Scientist: The target is a DUF4365 domain-containing protein from Gammaproteobacteria.

Target sequence: MYTSDEIYIWFRDNLKRKLENTSIEDFSNAWSNGLANKTNFYRQFFEGLVDGSSRFIGYEQFRIDITIYDQEQIPLVLIETENNHQDASTEVDQLCCFHAPLKVLVLSCAWYDSEREKWLHHWQKIIEKYNAAYPTNSKFCIVVGEWGRGKPDDEILRYYLITLSSNGSIFEDLVWQLQ

Starting minibinder: SKLEAVKAEMLPRFREVEAERGIVLSDEKLQKAIRKGAIRFMFRSPAKNVDNLTEAQKQLMQKIVEEQVAIAQ

Predicted starting complex, target first:
Amino acid sequence: MYTSDEIYIWFRDNLKRKLENTSIEDFSNAWSNGLANKTNFYRQFFEGLVDGSSRFIGYEQFRIDITIYDQEQIPLVLIETENNHQDASTEVDQLCCFHAPLKVLVLSCAWYDSEREKWLHHWQKIIEKYNAAYPTNSKFCIVVGEWGRGKPDDEILRYYLITLSSNGSIFEDLVWQLQ
Amino acid sequence: SKLEAVKAEMLPRFREVEAERGIVLSDEKLQKAIRKGAIRFMFRSPAKNVDNLTEAQKQLMQKIVEEQVAIAQ
Repeated sequence: MYTSDEIYIWFRDNLKRKLENTSIEDFSNAWSNGLANKTNFYRQFFEGLVDGSSRFIGYEQFRIDITIYDQEQIPLVLIETENNHQDASTEVDQLCCFHAPLKVLVLSCAWYDSEREKWLHHWQKIIEKYNAAYPTNSKFCIVVGEWGRGKPDDEILRYYLITLSSNGSIFEDLVWQLQ
Repeated sequence: SKLEAVKAEMLPRFREVEAERGIVLSDEKLQKAIRKGAIRFMFRSPAKNVDNLTEAQKQLMQKIVEEQVAIAQ
């Protein structure tokens, strides 16, 4: 039996490792058309988290983009990718409707700080609504890829892992940035 | 690597803009500017390599070089 904390720590550590092992060339190939659809990049990316012996990956299962399974084919991580944060509320709703210890929204964004805070708060309210209706020990996090904020000397690709807590707190961890 | 190839392609363009503007960047500032410019070109251009840049890609590269020289001053 897996706790949500165990799955979160496994996901975070492997996410960090995969980001560190992804080349500038691979990032640039995925990001060179701005925020365009990166579904294939993320499928190949998340394939690098699983070893094919204790963790496995699947696509489009029950209309979820990416699912990571254990050896018994039990879902551990449900992942939805979205390239437009303004449309991502549907994916948040969808993830809340399925059972797994970890639920992940993956975003590719170039948003201002005020817009960022506004959307994170909105998605947290959706999650709170579902948790009030159907109490769960699941964790919900957001992997955000950000390409700069319009400043020439600050245009750098950064990845954050954002955790939305039940008390309204938002914890952000900068897990990788382009050096 | 592609990054080093793009940096090599950009270097003479940096030298040209420096000369045109009467600017002398320190070696450290120049290398930092070239790296920033190369990364921006790679992220803004779908080109797979630098061997056959289109005129639009050459214009993009020149624009980026001009921006990065101005910032590095």

Colleague: All structures and effects on binding here are computed, judged from a predicted interface rather than measured.

Scientist: What happens with Gln68 to Trp, in the binder's third helix?

Colleague: Computed binding stays about level, so the starting design remains the running best. Neither side chain makes lasting contact with the target. Elsewhere, binder Lys2 loses its hold on target Glu25, at no evident cost.

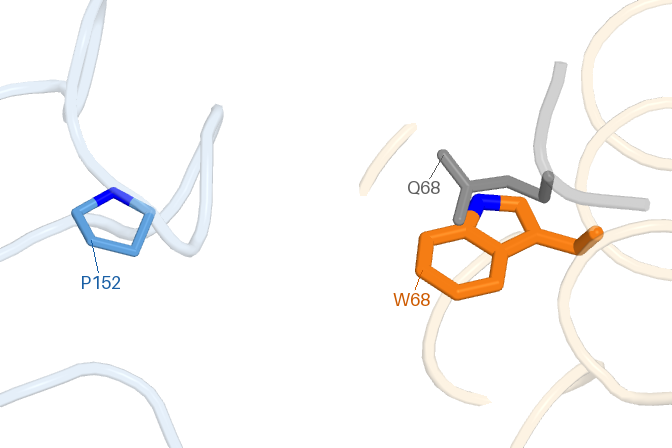
Gln68 to Trp near target Pro152, with the old side chain gray, the new one orange and target residues blue. In every panel, a dashed line is a polar contact in that particular model; the text goes by what most predictions agree on, which may be fewer bonds.

Scientist: And Met42 to Lys, in the second helix?

Colleague: Computed binding goes down sharply, and the replacement is dropped. Methionine rests against target Ile24, Glu25 and Ser28, whereas the lysine mutant cannot be placed reliably. Lysine is similarly long and flexible, but its charge probably suits this packed spot poorly, even with a glutamate nearby.

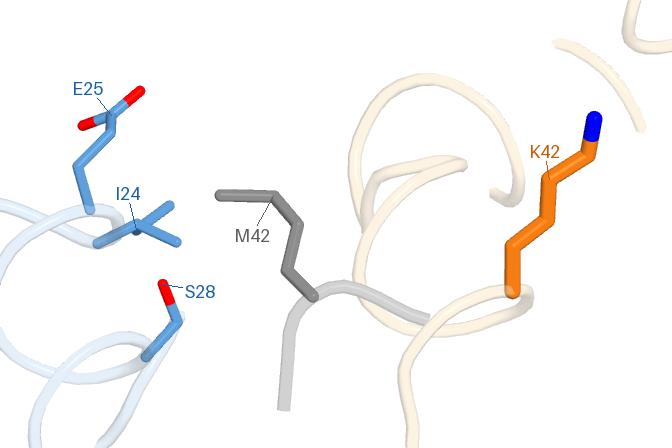
Met42 to Lys, overlaid on the earlier pose, with target Ile24, Glu25 and Ser28.

Scientist: What about its neighbor, Phe43 to Arg?

Colleague: Computed binding goes far down. The phenyl ring nestles among target Phe27, Ser28, Trp31, Trp147, Leu157 and Leu178, a largely aromatic and aliphatic pocket. With arginine, the complex becomes uncertain, plausibly because burying a charge there is costly. Phe43 stays.

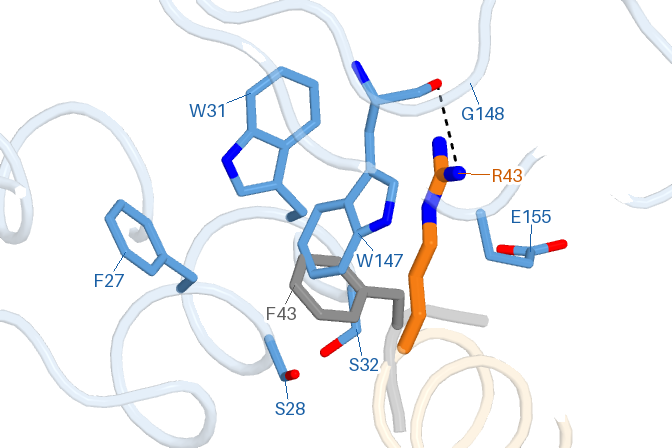
Phe43 to Arg, with target Phe27, Trp31 and Trp147.

Scientist: How does Lys2 to Gln, in the first helix, fare?

Colleague: Computed binding goes up, and this mutant becomes the running best. Both residues lie against target Glu25 and share a backbone hydrogen bond with it. The replacement removes a positive charge, but the unchanged contacts don't explain the gain.

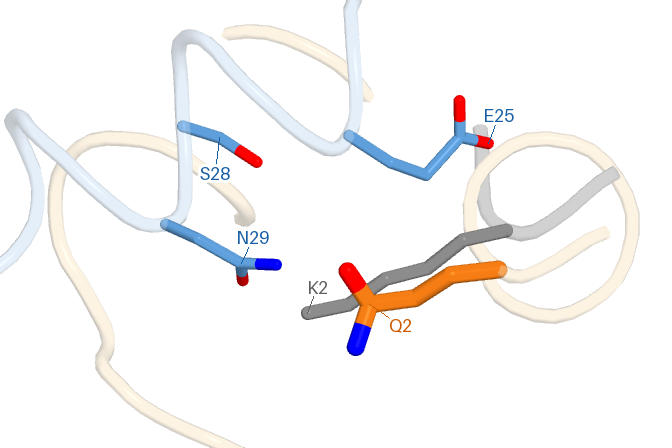
Lys2 to Gln, with target Glu25, Ser28 and Asn29.

Scientist: What does Ile39 to Leu do in the second helix?

Colleague: It sends computed binding steeply down, so Ile39 is retained. Isoleucine touches target Leu178, and leucine reaches Ile24 as well. However, binder Leu3 loses its backbone hydrogen bond to target Glu25, and binder Met42 loses contact with that same residue. Moving the side chain's branch point may shift how the binder sits.

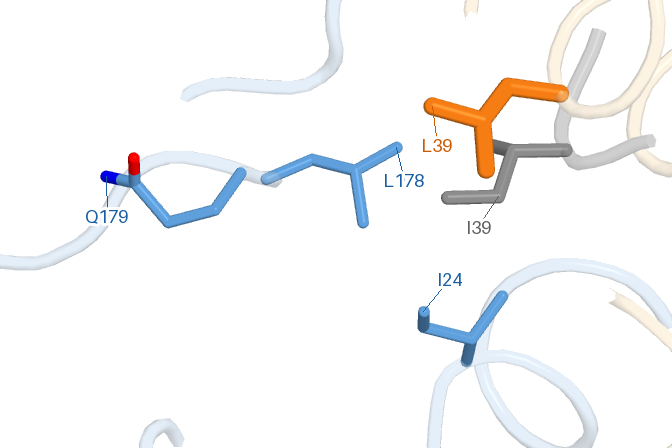
Ile39 to Leu, with target Ile24, Leu178 and Gln179.

Scientist: Suppose Leu3 to His, Met42 to Trp, Phe43 to Arg and Arg44 to Ser come together?

Colleague: Computed binding goes down heavily, and none is kept. Previously, Leu3 bonds to target Glu25, Met42 and Phe43 supply nonpolar packing, and Arg44 forms a salt bridge with target Glu155. The mutant has no dependable placement. Arg43 already causes a large fall alone, so this says little about the others.

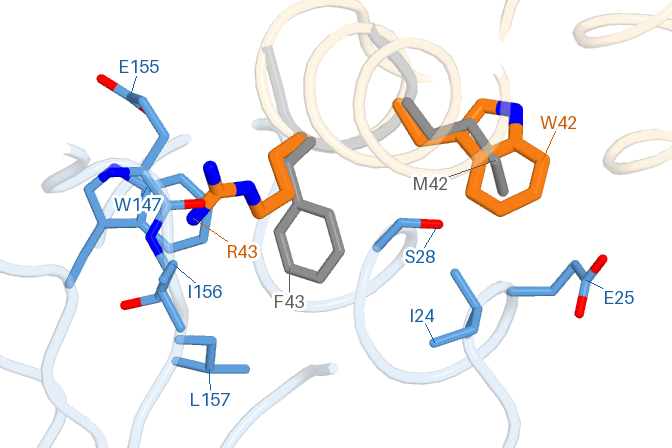
Phe43 to Arg and Met42 to Trp, overlaid on the earlier pose, with target Ile24, Ser28 and Trp147.

Scientist: And Leu3 to His by itself?

Colleague: Computed binding again goes far down, so Leu3 stays. Its hydrogen bond to target Glu25 involves the backbone, yet histidine leaves the binder's position unresolved. The side chain evidently matters too, perhaps because a nonpolar group helps seat this end of the first helix.

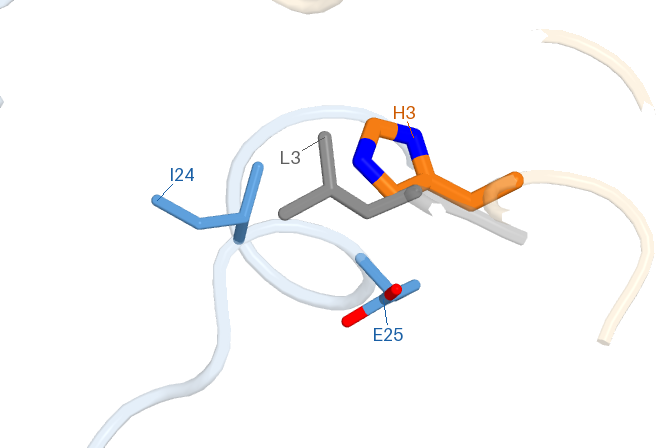
Leu3 to His, overlaid on the earlier pose, with target Ile24 and Glu25.

Scientist: What comes of Leu3 to Ile, Arg44 to Ala, Pro46 to Tyr and Glu55 to Arg?

Colleague: Computed binding goes down, and the running best is unchanged. Ile3 preserves the bond to target Glu25 and adds contact with Ile24. In the binder's loop, Pro46 only grazes target Ser32, while Tyr46 leans on Asn33. Position 55, in the third helix, stays clear of the target. Ala44 gives up the salt bridge to target Glu155, a plausible cause, though its effect isn't isolated.

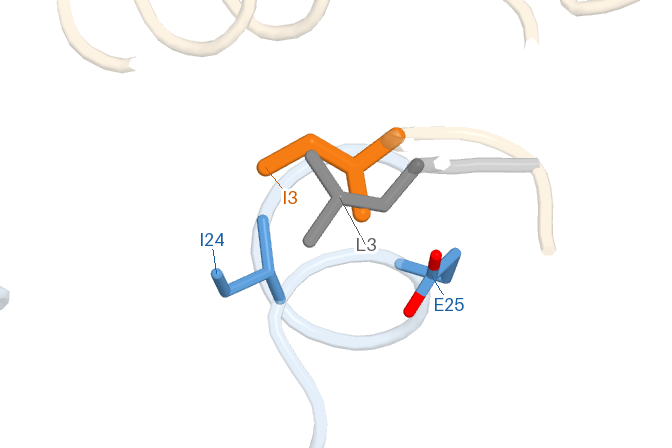
Leu3 to Ile, with target Ile24 and Glu25.

Scientist: How about Gln2 to Leu, Leu11 to Glu, Lys36 to Gln and Lys48 to Arg?

Colleague: Computed binding goes up, and all four join Leu3 and the other retained residues in a new running best. In the loop, Arg48 hydrogen-bonds to target Ser28 and lies against Asn29, where lysine has no stable contact. Leu2 only brushes target Glu25, without glutamine's backbone bond. Positions 11 and 36, in the first and second helices, engage the target neither before nor after. No single replacement can take the credit.

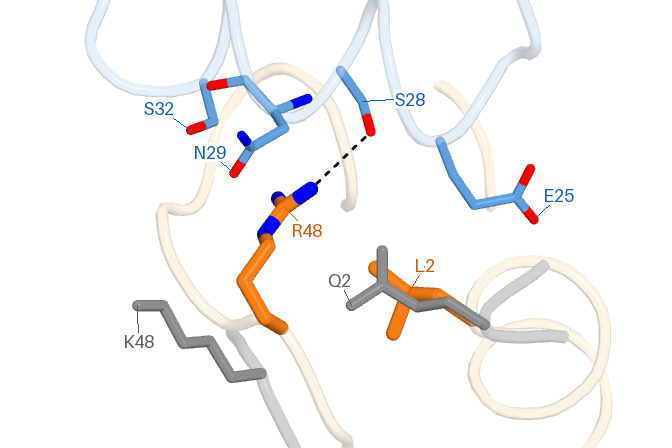
Lys48 to Arg and Gln2 to Leu, with target Glu25, Ser28 and Asn29.

Scientist: What about Leu2 to Tyr, Met42 to His, Phe43 to Leu and Ser45 to His?

Colleague: Computed binding goes down a long way, and the set is discarded. Leu2 and the loop's Ser45 only skim target Glu25 and Ser32, respectively, while Met42 and Phe43 pack closely. The mutant yields no trustworthy arrangement. A more polar residue at 42 and a missing ring at 43 are likely suspects, but they can't be separated from the rest.

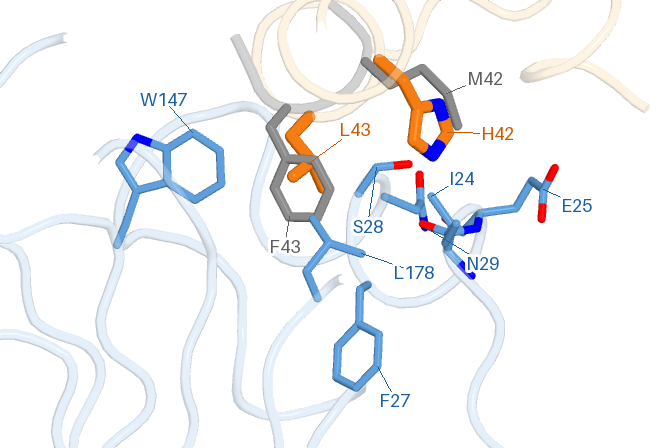
Phe43 to Leu and Met42 to His, overlaid on the earlier pose, with target Ile24, Phe27 and Trp147.

Scientist: And Ile39 to Arg?

Colleague: That takes computed binding sharply down, so it isn't kept. In the running best, Ile39 touches target Ile24 and Leu178; with arginine, the placement is uncertain. A long, charged side chain seems ill suited to those nonpolar partners, and the leucine result suggests that shape matters too.

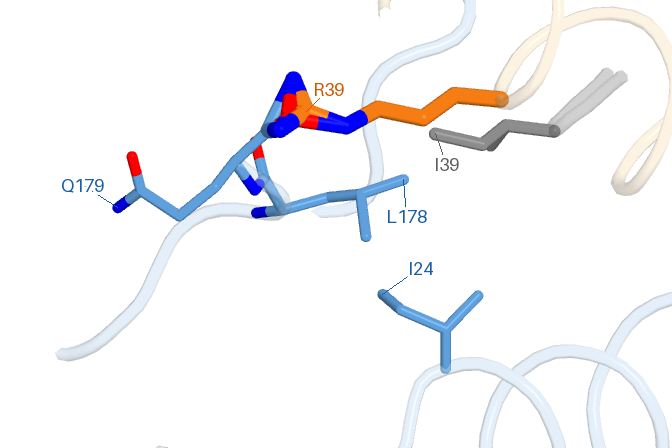
Ile39 to Arg, with target Ile24, Leu178 and Gln179.

Scientist: What does Leu3 to Lys give?

Colleague: A large move down in computed binding, leaving Leu3 in place. Lysine could in principle pair with target Glu25, but leucine's backbone bond gives way to an unresolved complex. Histidine does likewise, whereas the mutant containing isoleucine keeps that bond, suggesting a preference for aliphatic side chains.

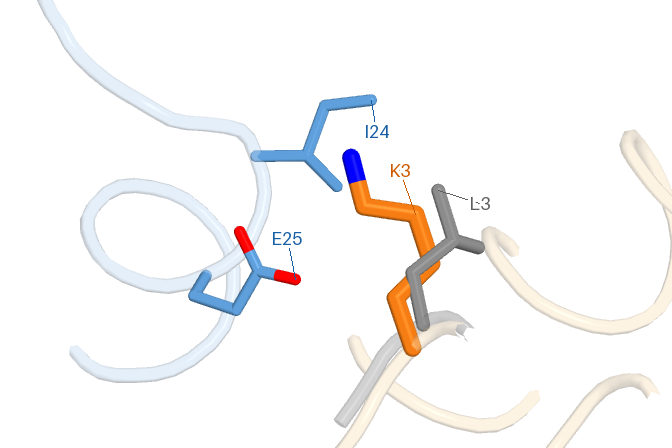
Leu3 to Lys, overlaid on the earlier pose, with target Ile24 and Glu25.

Scientist: How does Phe43 to Asp turn out?

Colleague: Computed binding goes steeply down, and Phe43 remains. The ring's contacts with the target pocket around Trp31 and Trp147 are replaced by no reliable fit at all. Aspartate is short and charged, so it probably neither fills the space nor tolerates burial.

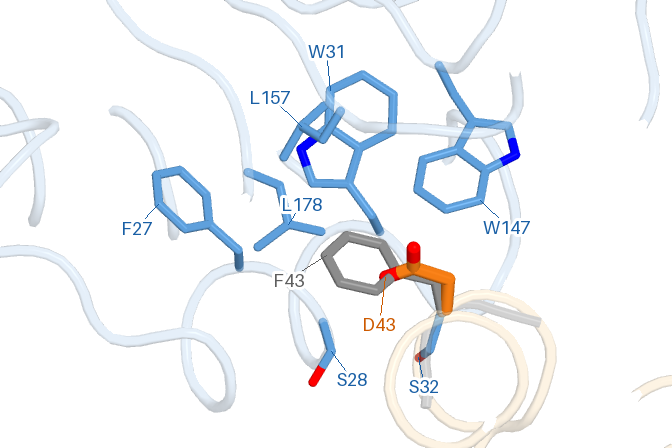
Phe43 to Asp, overlaid on the earlier pose, with target Phe27, Trp31, Trp147 and Leu157.

Scientist: And Arg48 to Thr, in the loop?

Colleague: Computed binding holds roughly steady, and the running best keeps Arg48. The shorter threonine loses both the hydrogen bond to target Ser28 and the contact with Asn29. Those contacts therefore look dispensable, which cautions against crediting them for the earlier gain.

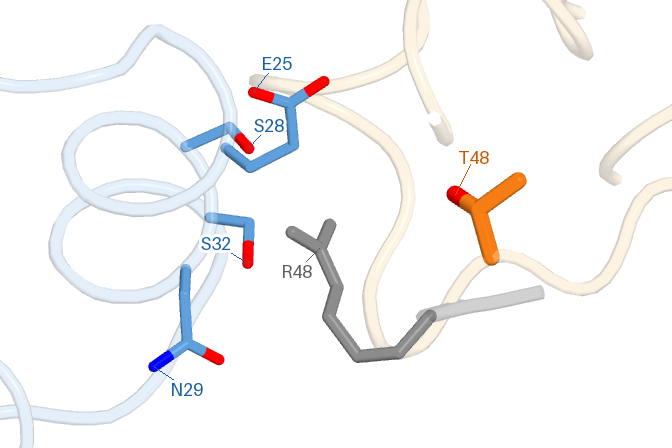
Arg48 to Thr, with target Ser28, Asn29 and Ser32.

Scientist: What happens with Phe43 to His?

Colleague: Computed binding goes down greatly, so phenylalanine stays. Histidine retains an aromatic ring, yet the mutant finds no convincing position. Its smaller, more polar ring presumably can't match phenylalanine's fit against target Phe27, Trp31, Trp147 and the neighboring leucines.

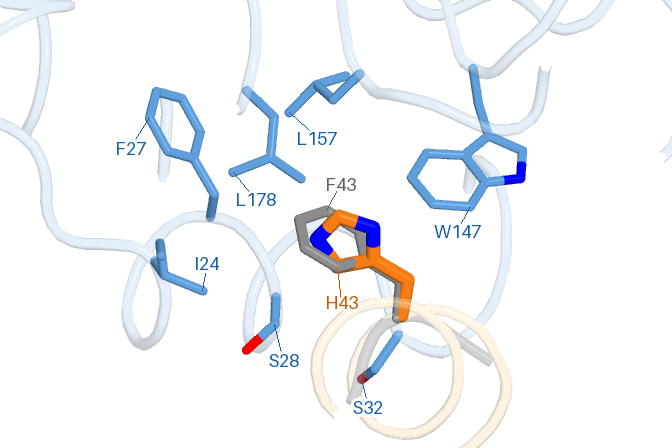
Phe43 to His, overlaid on the earlier pose, with target Phe27, Trp147, Leu157 and Leu178.

Scientist: And Arg13 to Tyr, in the first helix?

Colleague: Computed binding goes up, making this the running best. Neither residue has a persistent target contact, and binder Ile39 even loses touch with target Leu178. The contacts don't account for the gain; an effect on the binder's own fold is only a possibility.

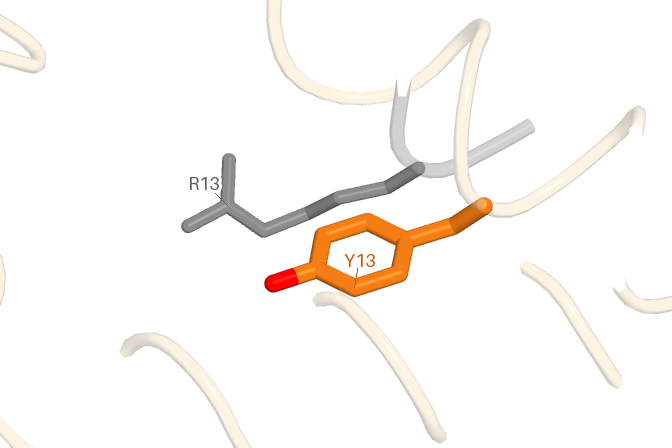
Arg13 to Tyr, with no target residue close enough to be drawn.

Scientist: Which design is best overall?

Colleague: That one, with a confidently predicted interface and computed binding far above the start. It carries Lys2 to Leu, Leu11 to Glu, Arg13 to Tyr, Lys36 to Gln and Lys48 to Arg.

Final sequence: SLLEAVKAEMEPYFREVEAERGIVLSDEKLQKAIRQGAIRFMFRSPARNVDNLTEAQKQLMQKIVEEQVAIAQ

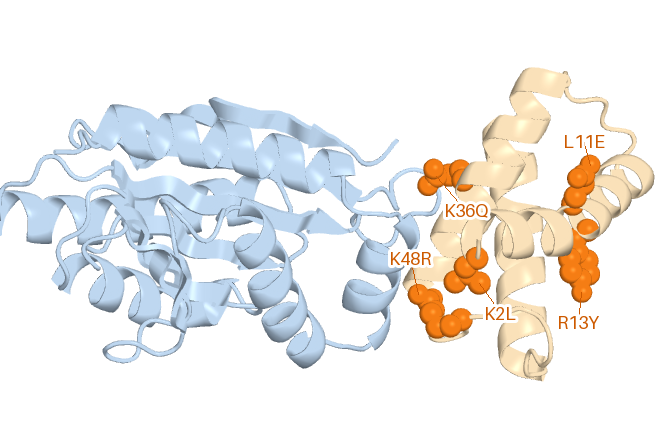
The final complex, with the target pale blue, the binder pale orange and side chains that differ from the start as orange spheres.

Scientist: So what does this target want from a binder?

Colleague: The predictions favor a nonpolar center on the binder's second helix: Phe43 in the pocket lined by target Phe27, Trp31, Trp147, Leu157 and Leu178, Met42 against target Ile24, Glu25 and Ser28, and Ile39 beside target Ile24. They also favor an aliphatic residue at binder position 3, with its backbone bond to target Glu25.

Around that center, binder Arg40 and Arg44 form salt bridges with target Glu155, Arg35 bonds to the backbone of target Gln179, and binder Glu67 and Ile71 meet the target loop at Pro152. None of these is tested alone. Binder positions 2, 48 and 68 appear more tolerant, and predicted gains can come without new contacts. The changes to avoid are charged or polar side chains at 3, 39, 42 and 43, and even the conservative swap to leucine at 39.